# Minibinder variants against a Bacillaceae shikimate kinase

The target is a shikimate kinase from Bacillaceae, an enzyme that phosphorylates shikimate on the route to the aromatic amino acids.

Target sequence: MDRDYKGVNIFLTGFMGAGKSSVGKILAQNIKFRLVDTDEWIESTLGKSISSIFSEEGEAAFRSYETNALNSLPTGDLIVTTGGGIVVNEHNRKIMRDKGIIIYLHCDIEEVLKRTRGDTTRPLLQNKTKEQVNELFKQRKSYYEDAHYQIDTTNLTINEIVEQIILIVNEHKSKCQ

Starting minibinder, 79 residues: GKLSLAELRERIQDVAESHKGFESLVFWVEDGKFKAYDMDEGEMVETELENLETFMRSIFAGSPEALRLALELVARYNQ

Predicted complex (target, then binder):
Amino acid sequence: MDRDYKGVNIFLTGFMGAGKSSVGKILAQNIKFRLVDTDEWIESTLGKSISSIFSEEGEAAFRSYETNALNSLPTGDLIVTTGGGIVVNEHNRKIMRDKGIIIYLHCDIEEVLKRTRGDTTRPLLQNKTKEQVNELFKQRKSYYEDAHYQIDTTNLTINEIVEQIILIVNEHKSKCQ
Amino acid sequence: GKLSLAELRERIQDVAESHKGFESLVFWVEDGKFKAYDMDEGEMVETELENLETFMRSIFAGSPEALRLALELVARYNQ
Repeated sequence: MDRDYKGVNIFLTGFMGAGKSSVGKILAQNIKFRLVDTDEWIESTLGKSISSIFSEEGEAAFRSYETNALNSLPTGDLIVTTGGGIVVNEHNRKIMRDKGIIIYLHCDIEEVLKRTRGDTTRPLLQNKTKEQVNELFKQRKSYYEDAHYQIDTTNLTINEIVEQIILIVNEHKSKCQ
Repeated sequence: GKLSLAELRERIQDVAESHKGFESLVFWVEDGKFKAYDMDEGEMVETELENLETFMRSIFAGSPEALRLALELVARYNQ
């Protein structure tokens, strides 16, 4: 069952709390793909920290580097976790569709609010009201839904999510071949 | 001594990088505003320079130590 996904990149997208990083790690281990984070790819390719890019060149340059990173990815066998802003740009979503399978990891807004309440690892969101977080989620929803597949992660374990991804990818390749 | 805006930005960046929970934040100045971006979540906020104290209280609320350091730096910028 797992032999049909070779030669494919798998892009994991989703709002905070959806488990992209944890799912990506376990999936990569299970199917023997390389795990790549787009922000880390940018830093390694340019030899500059993202902080240096913003302070020396500004936001517009960083957004261009995000697009360049997507274009430079190898042709397969990657699990790609994306930085939070990369999906906002329609051109980036088109590149991802051309380079692999986009899987949106969805989590209900109520569960997102539970997971982010008091979470010091998300400093720009801690002081937002529930209404402000909900509005951000609504603004991004259509960008995330511009994907090949969606998995509702709200009540699933990481292993269950990984199992669903493997089934989806195998079925996807079967349909497109 | 008094800090320049560029020095404030640099030292605020150092505070964020040295405190758990803030390592994903990037700070810069553009178009006359002080800005922050969260690389993990893709969220961006900005402030006019007269509102820097409120801005730091919002960003660093989760760490009393990081907040104290950030407010000291803003005070030095405003000297």

The site on the target has a helical side, where I50, F54 and F62 lie among the polar S51, S55, E59 and R63. Target loops contribute M16, G84 and the stretch from T120 to N127, and another helical segment supplies L136 and R140. All structures and effects described here are computed predictions, with no binding measurements behind them.

Each candidate is made from, and compared with, the parent sequence, meaning the best design up to that point.

## 1. M44S and G62K

Together, M44S in the binder's third strand and G62K in a loop give a predicted gain. M44 rests against target E59, whereas S44 only grazes target L124. G62 hardly reaches target Q126, but the long lysine side chain lies against both T120 and Q126. Binder E41 loses its salt bridge to target R122. The added loop contact may explain the gain, although neither substitution is tested alone. Both are carried forward.

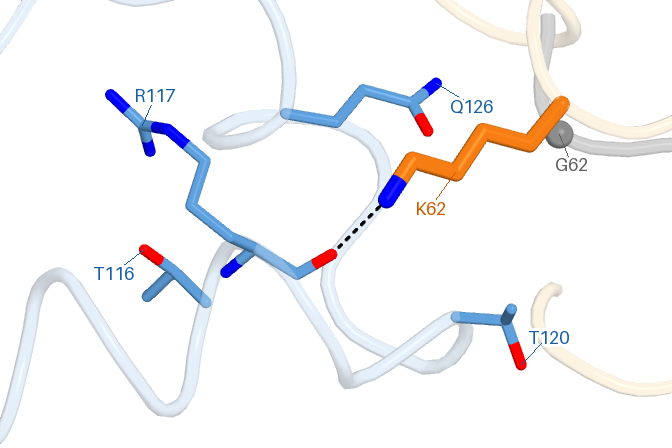
G62K beside target T120 and Q126, with the old side chain in gray, the new one in orange and target residues in blue. Here and below, any dashes link polar atoms that lie close in one sampled model; the discussion ignores those that don't recur across predictions.

## 2. E17I and F22I

With E17I in the first helix and F22I in a loop, predicted binding is weaker. Binder position 17 gives up a marginal contact with target S51. F22 sits against target P123, while I22 only brushes P123 and T120, and binder I59 loses target L124. An aromatic ring stacks well on proline, so its removal is a plausible cause, but the two effects cannot be separated.

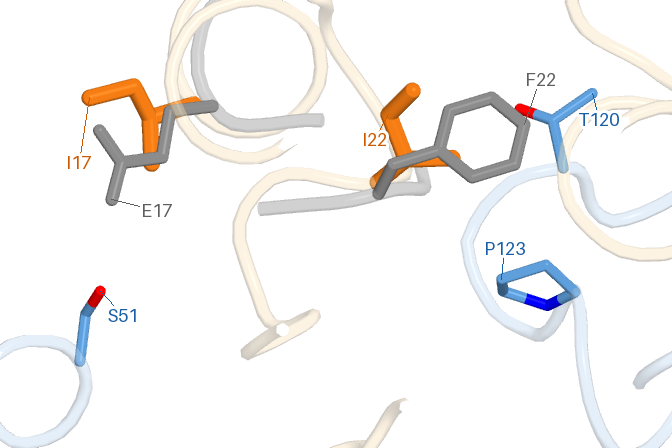
F22I and E17I, with target S51, T120 and P123.

## 3. M39K

The loop substitution M39K is predicted to be neutral. Like methionine, lysine lies against target I50 and forms a backbone-to-backbone hydrogen bond with target G84. Its flexible hydrocarbon stem probably stands in for the methionine side chain. With no clear advantage to the change, the parent sequence keeps M39.

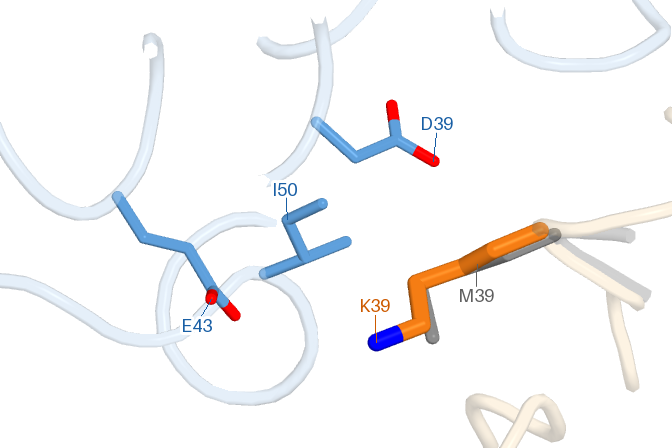
M39K near target D39, E43 and I50.

## 4. V26L

V26L, in the first strand, is predicted to be deleterious. Valine contacts target S51 and F54, and leucine keeps both while also reaching I50, so the contacts alone do not explain the loss. The compact, β-branched valine may better suit the strand and the space beside target F54.

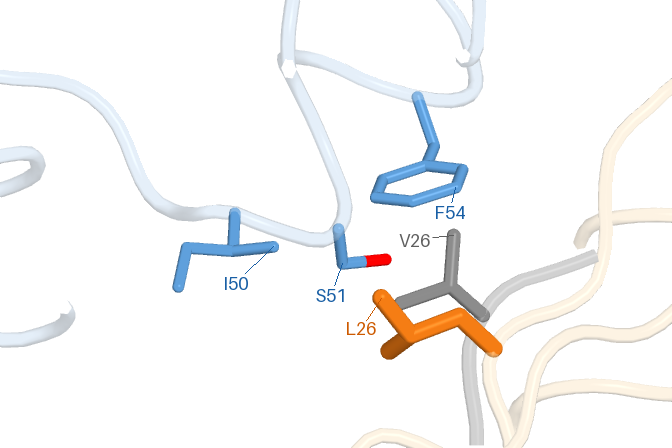
V26L facing target I50, S51 and F54.

## 5. D40Y

D40Y, in the loop after the second strand, brings a large predicted loss. Aspartate lightly contacts target M16 and G84, whereas tyrosine leans on target R122. Binder Y37 also gains contact with target I50 and stops packing against R63. This suggests that the bulky ring disturbs the seating of the neighboring strand.

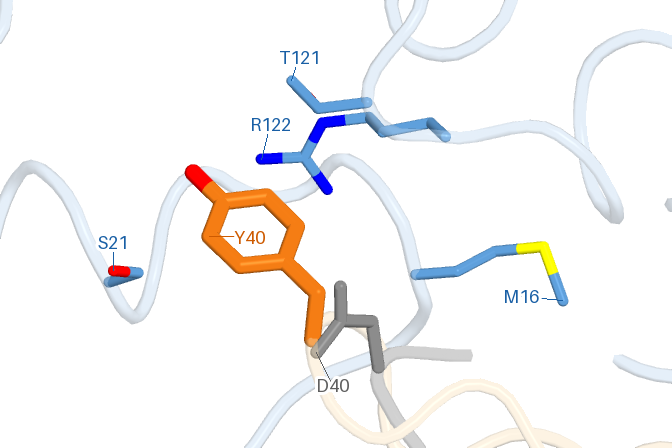
D40Y among target M16, S21, T121 and R122.

## 6. Q13L and E30Q

Combining Q13L in the first helix with E30Q in the first strand is predicted to be very harmful. Leucine preserves the contact that Q13 has with target S51. Binder E30 lies close to the like-charged target E59, which the neutral Q30 only skims. Easing that apparent repulsion looks attractive, as does the return of the salt bridge from binder E41 to target R122, so the contacts leave the loss unexplained.

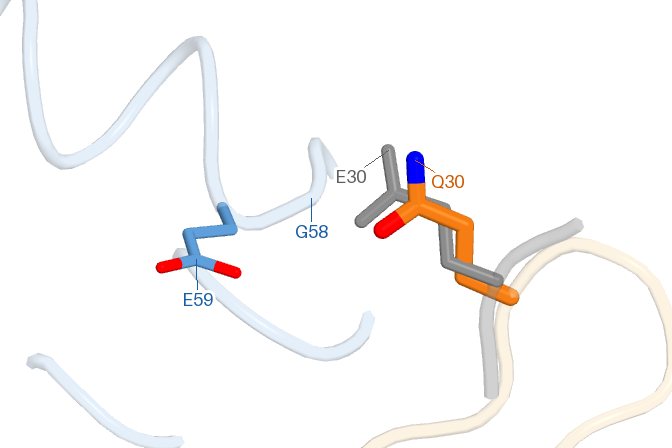
E30Q next to target G58 and E59.

## 7. M39Y

M39Y makes predicted binding weaker. This loop residue retains its contact with target I50 and its backbone bond to G84, and the ring also reaches target D39. Elsewhere, binder E41 trades target L125 for a salt bridge to R122, while binder V26 and E43 gain target I50 and L124, respectively. Since lysine is tolerated here, the position may prefer a slender, flexible chain to a rigid ring.

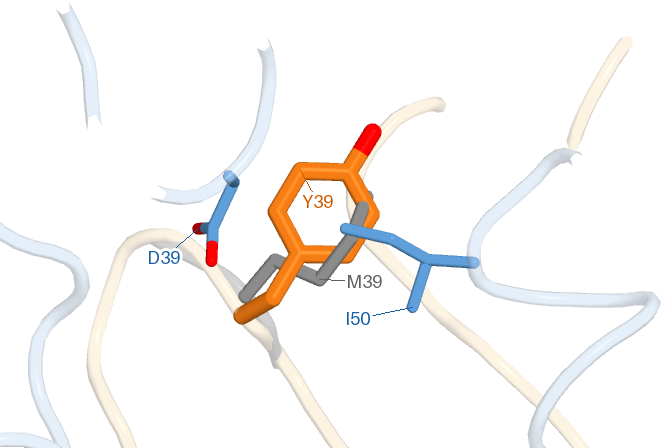
M39Y alongside target D39 and I50.

## 8. I59Y

For I59Y, in the second helix, the predicted loss is large. Isoleucine makes hydrophobic contact with target L124, and its backbone hydrogen bonds to target Q126. Tyrosine does neither and meets target P123 instead. Binder F22, L25 and E41 lose target P123, L124 and L125, respectively. The larger ring seems to upset the fit along this whole target loop.

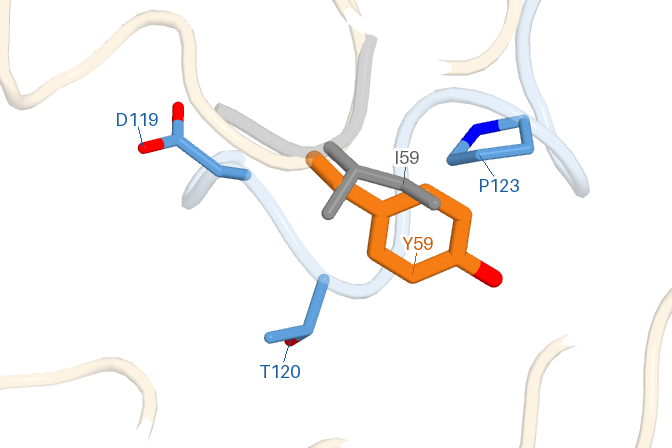
I59Y with target D119, T120 and P123, the old binder superimposed on the new pose.

## 9. F60H and A61Y

F60H in the second helix and A61Y in the adjoining loop are predicted to be strongly deleterious as a pair. F60 has a faint contact with target Q126 that histidine does not hold. Y61 presses against Q126, where alanine only skirts Q126 and N127, and binder E41 loses target L125. These modest changes hardly account for the result. F60 might help support the binder's own fold, but neither substitution is isolated.

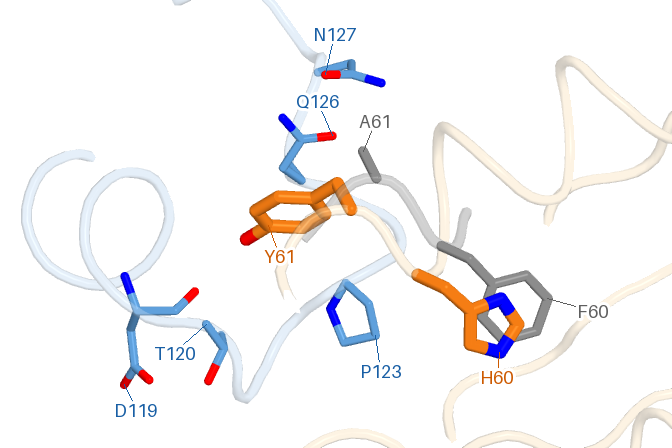
A61Y and F60H near target P123, Q126 and N127.

## 10. R9K and Y37H

Pairing R9K in the first helix with Y37H in the second strand produces a predicted loss. Binder position 9 stays with target S55, exchanging packing for a hydrogen bond. Y37 nestles against target F54, F62 and R63, whereas histidine retains only the F54 contact and the hydrogen bond to R63. Poorer filling of this aromatic patch is a likely cause, though R9K may contribute.

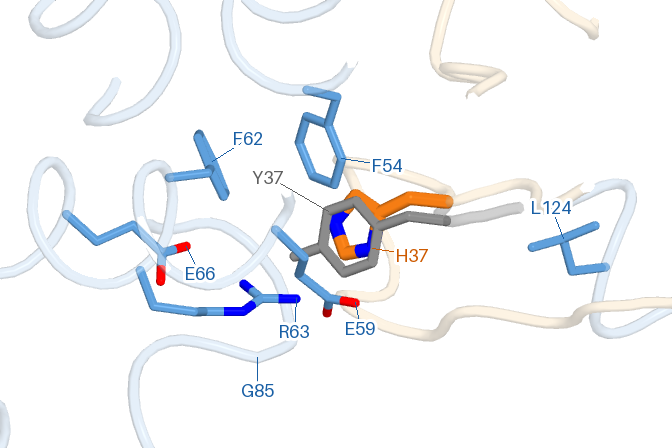
Y37H with target F54, F62, R63 and surrounding residues.

## 11. D38E

Lengthening a second-strand side chain through D38E is predicted to be harmful. Glutamate keeps the aspartate's contact with target L124, adds a hydrogen bond to that residue's backbone and reaches target R122. However, binder D40 now lies near the acidic target D37 and D39, and binder Y37 no longer packs against target R63. The local additions appear to come at the expense of neighboring positions.

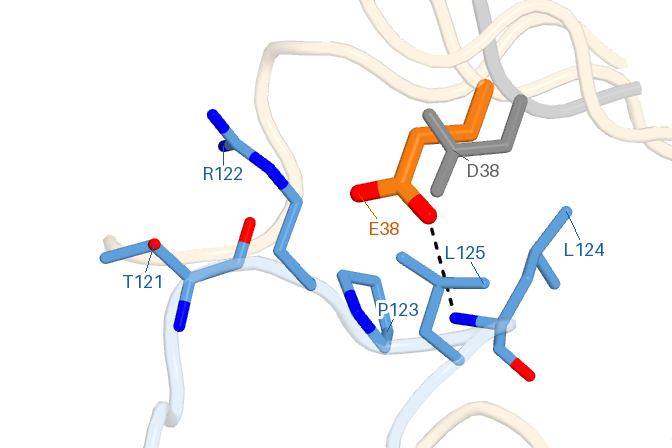
D38E beside the target loop from T121 to L125.

## 12. V26L and A61Q

When V26L in the first strand is joined by the loop substitution A61Q, predicted binding is weaker. L26 again adds target I50 to S51 and F54. Q61 replaces the alanine's glancing contacts with packing against target Q126 and a hydrogen bond to N127, and binder E41 pairs with target R122. V26L alone also gives a predicted loss, so A61Q apparently fails to make up for it.

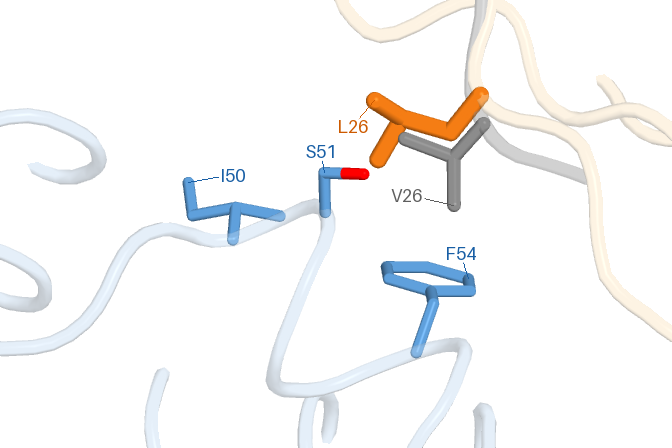
V26L in this candidate, with target I50, S51 and F54.

## 13. W28N and M39D

W28N in the first strand and M39D in a loop lead to a large predicted loss. In the parent sequence, W28 covers target F54 and E59, while M39 contacts target I50 and bonds to the G84 backbone. The candidate cannot be placed reliably on the target, so its contacts are unknown. Short polar side chains probably match these hydrophobic surfaces poorly, but the share of each substitution is unclear.

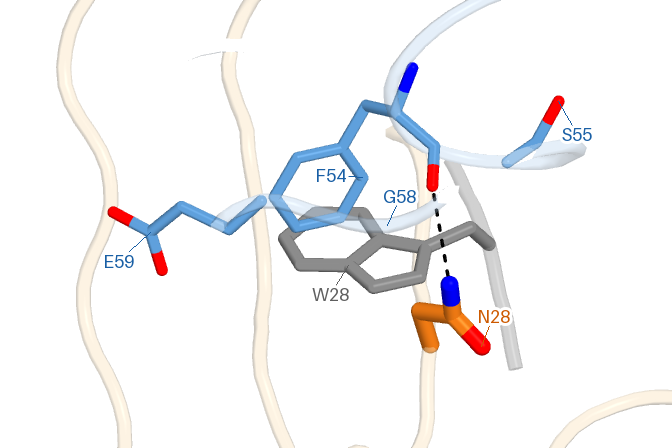
W28N with target F54, S55, G58 and E59.

## 14. E17D and E30R

E17D in the first helix, together with E30R in the first strand, leaves predicted binding much weaker. The shorter D17 loses a slight contact with target S51. R30 lies against target G58 and forms no salt bridge with E59, despite their opposite charges. Binder R9 also switches from target S55 to a hydrogen bond with S51. Candidate 6 likewise replaces E30, which casts suspicion on that change without isolating it.

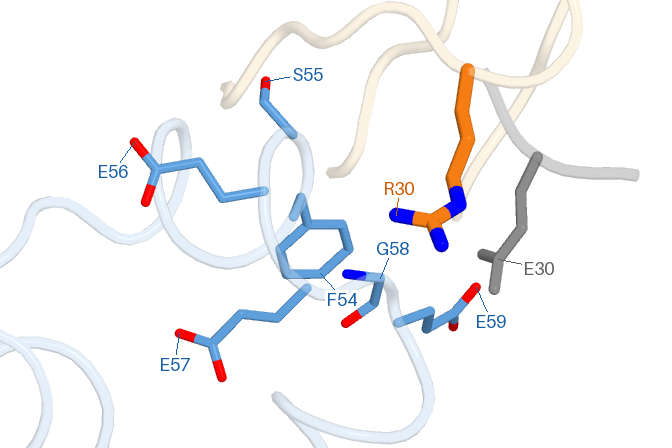
E30R beside the target stretch from F54 to E59.

## 15. A36L and E41V

A36L in the second strand and E41V in the following loop are predicted to be harmless in combination. Binder position 36 stays at the fringe of target L124. E41 contacts target R122 and L125, while valine meets M16, R122 and L124 and hydrogen bonds through its backbone to R140. Binder L25 and I59 both lose target L124, although I59 picks up P123. These changes may roughly cancel, and the parent sequence is retained.

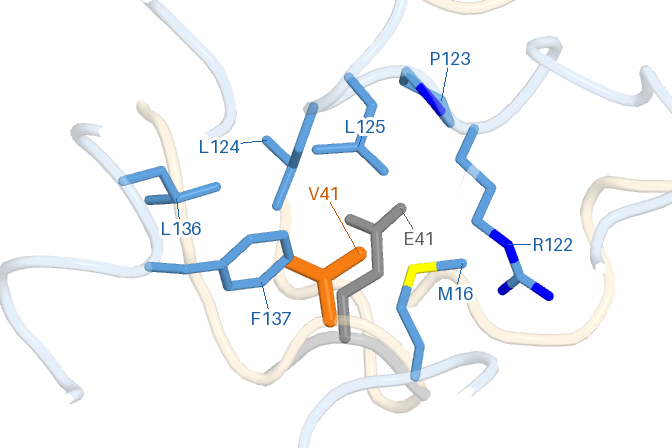
E41V among target M16, R122, L124 and L125.

## 16. E30K

On its own, the first-strand substitution E30K is predicted to be highly deleterious. Glutamate sits near target E59, but lysine finds no lasting contact with the target. With candidates 6 and 14, this points to a preference for glutamate despite the neighboring negative charge. In the starting complex, binder E30 hydrogen bonds to the backbone of target E59, so its carboxylate may serve as an acceptor that the replacements cannot match.

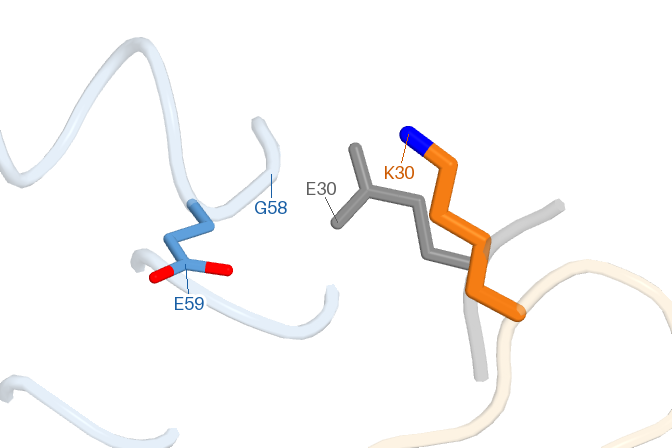
E30K near target G58 and E59.

## 17. E43Y

E43Y, in the third strand, is predicted to be beneficial. Tyrosine keeps the glutamate's contact with target L136 and gives up its salt bridge to R140. Binder E41 regains a salt bridge to target R122 while leaving L125. An aromatic ring is plausibly a better partner for a leucine than a carboxylate is. The substitution enters the parent sequence.

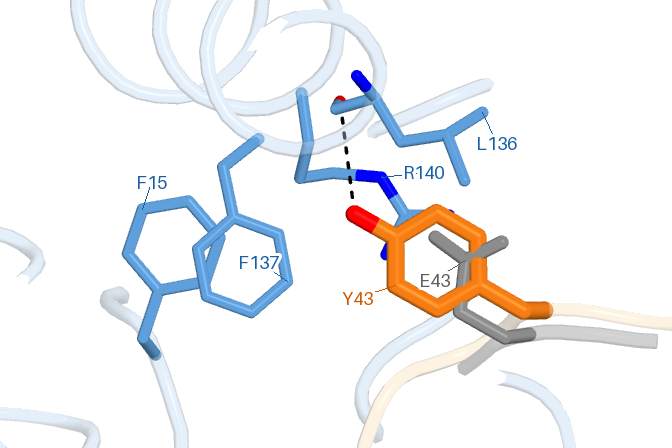
E43Y with target F15, L136, F137 and R140.

## 18. E41P

The loop substitution E41P causes a large predicted loss. Glutamate forms a salt bridge with target R122 and a hydrogen bond to the M16 backbone. Proline loses both, resting against target M16 and L125 and keeping the backbone bond to R140. Binder D40 takes over the pairing with R122, and binder S58 loses its hydrogen bond to target N127. Because valine is tolerated in candidate 15, albeit in a different background, proline's backbone constraint may matter more than the missing charge.

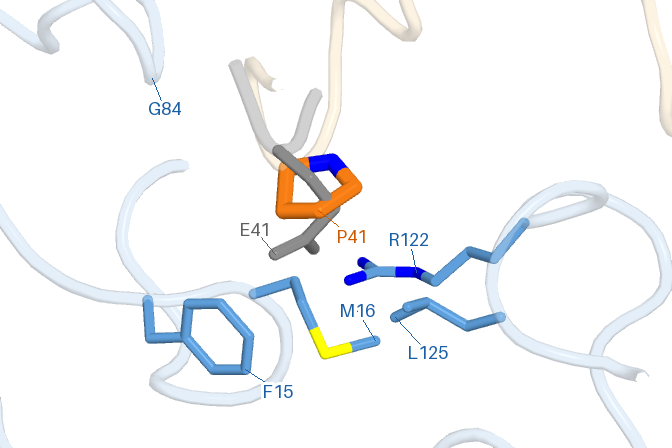
E41P amid target F15, M16, G84, R122 and L125.

## The resulting design

Candidate 17 is the best overall. It carries E43Y, M44S and G62K, and its predicted binding is much stronger than that of the starting design, with a confidently modelled interface.

Final sequence: GKLSLAELRERIQDVAESHKGFESLVFWVEDGKFKAYDMDEGYSVETELENLETFMRSIFAKSPEALRLALELVARYNQ

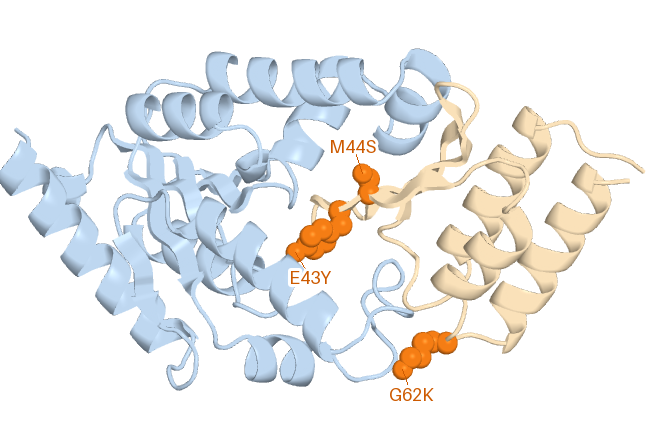
The whole final complex, with the target in pale blue, the binder in pale orange and side chains that differ from the start as orange spheres.

## What the predictions favor

Against the target's helical side, the predictions favor a compact valine at binder position 26 and a flexible methionine or lysine at 39. Paired substitutions also suggest keeping the aromatic W28 and Y37 against target F54. Binder position 30 is best left as glutamate, even beside target E59.

Along the target loop containing P123 and L124, the favored binder presents hydrophobic F22, L25 and I59, plus a short aspartate at 38. Binder K62, introduced together with S44, reaches target Q126. Tyrosine at binder position 43 suits target L136, and binder E41 links target M16, R122 and R140, although its charge may be dispensable.

The predictions argue against tyrosine at binder positions 39, 40 and 59, lengthening the side chain at 26 or 38, positive charge at 30 and proline at 41. Several of these add contacts and still give a predicted loss, so a new contact should be weighed against the fit of the residues around it.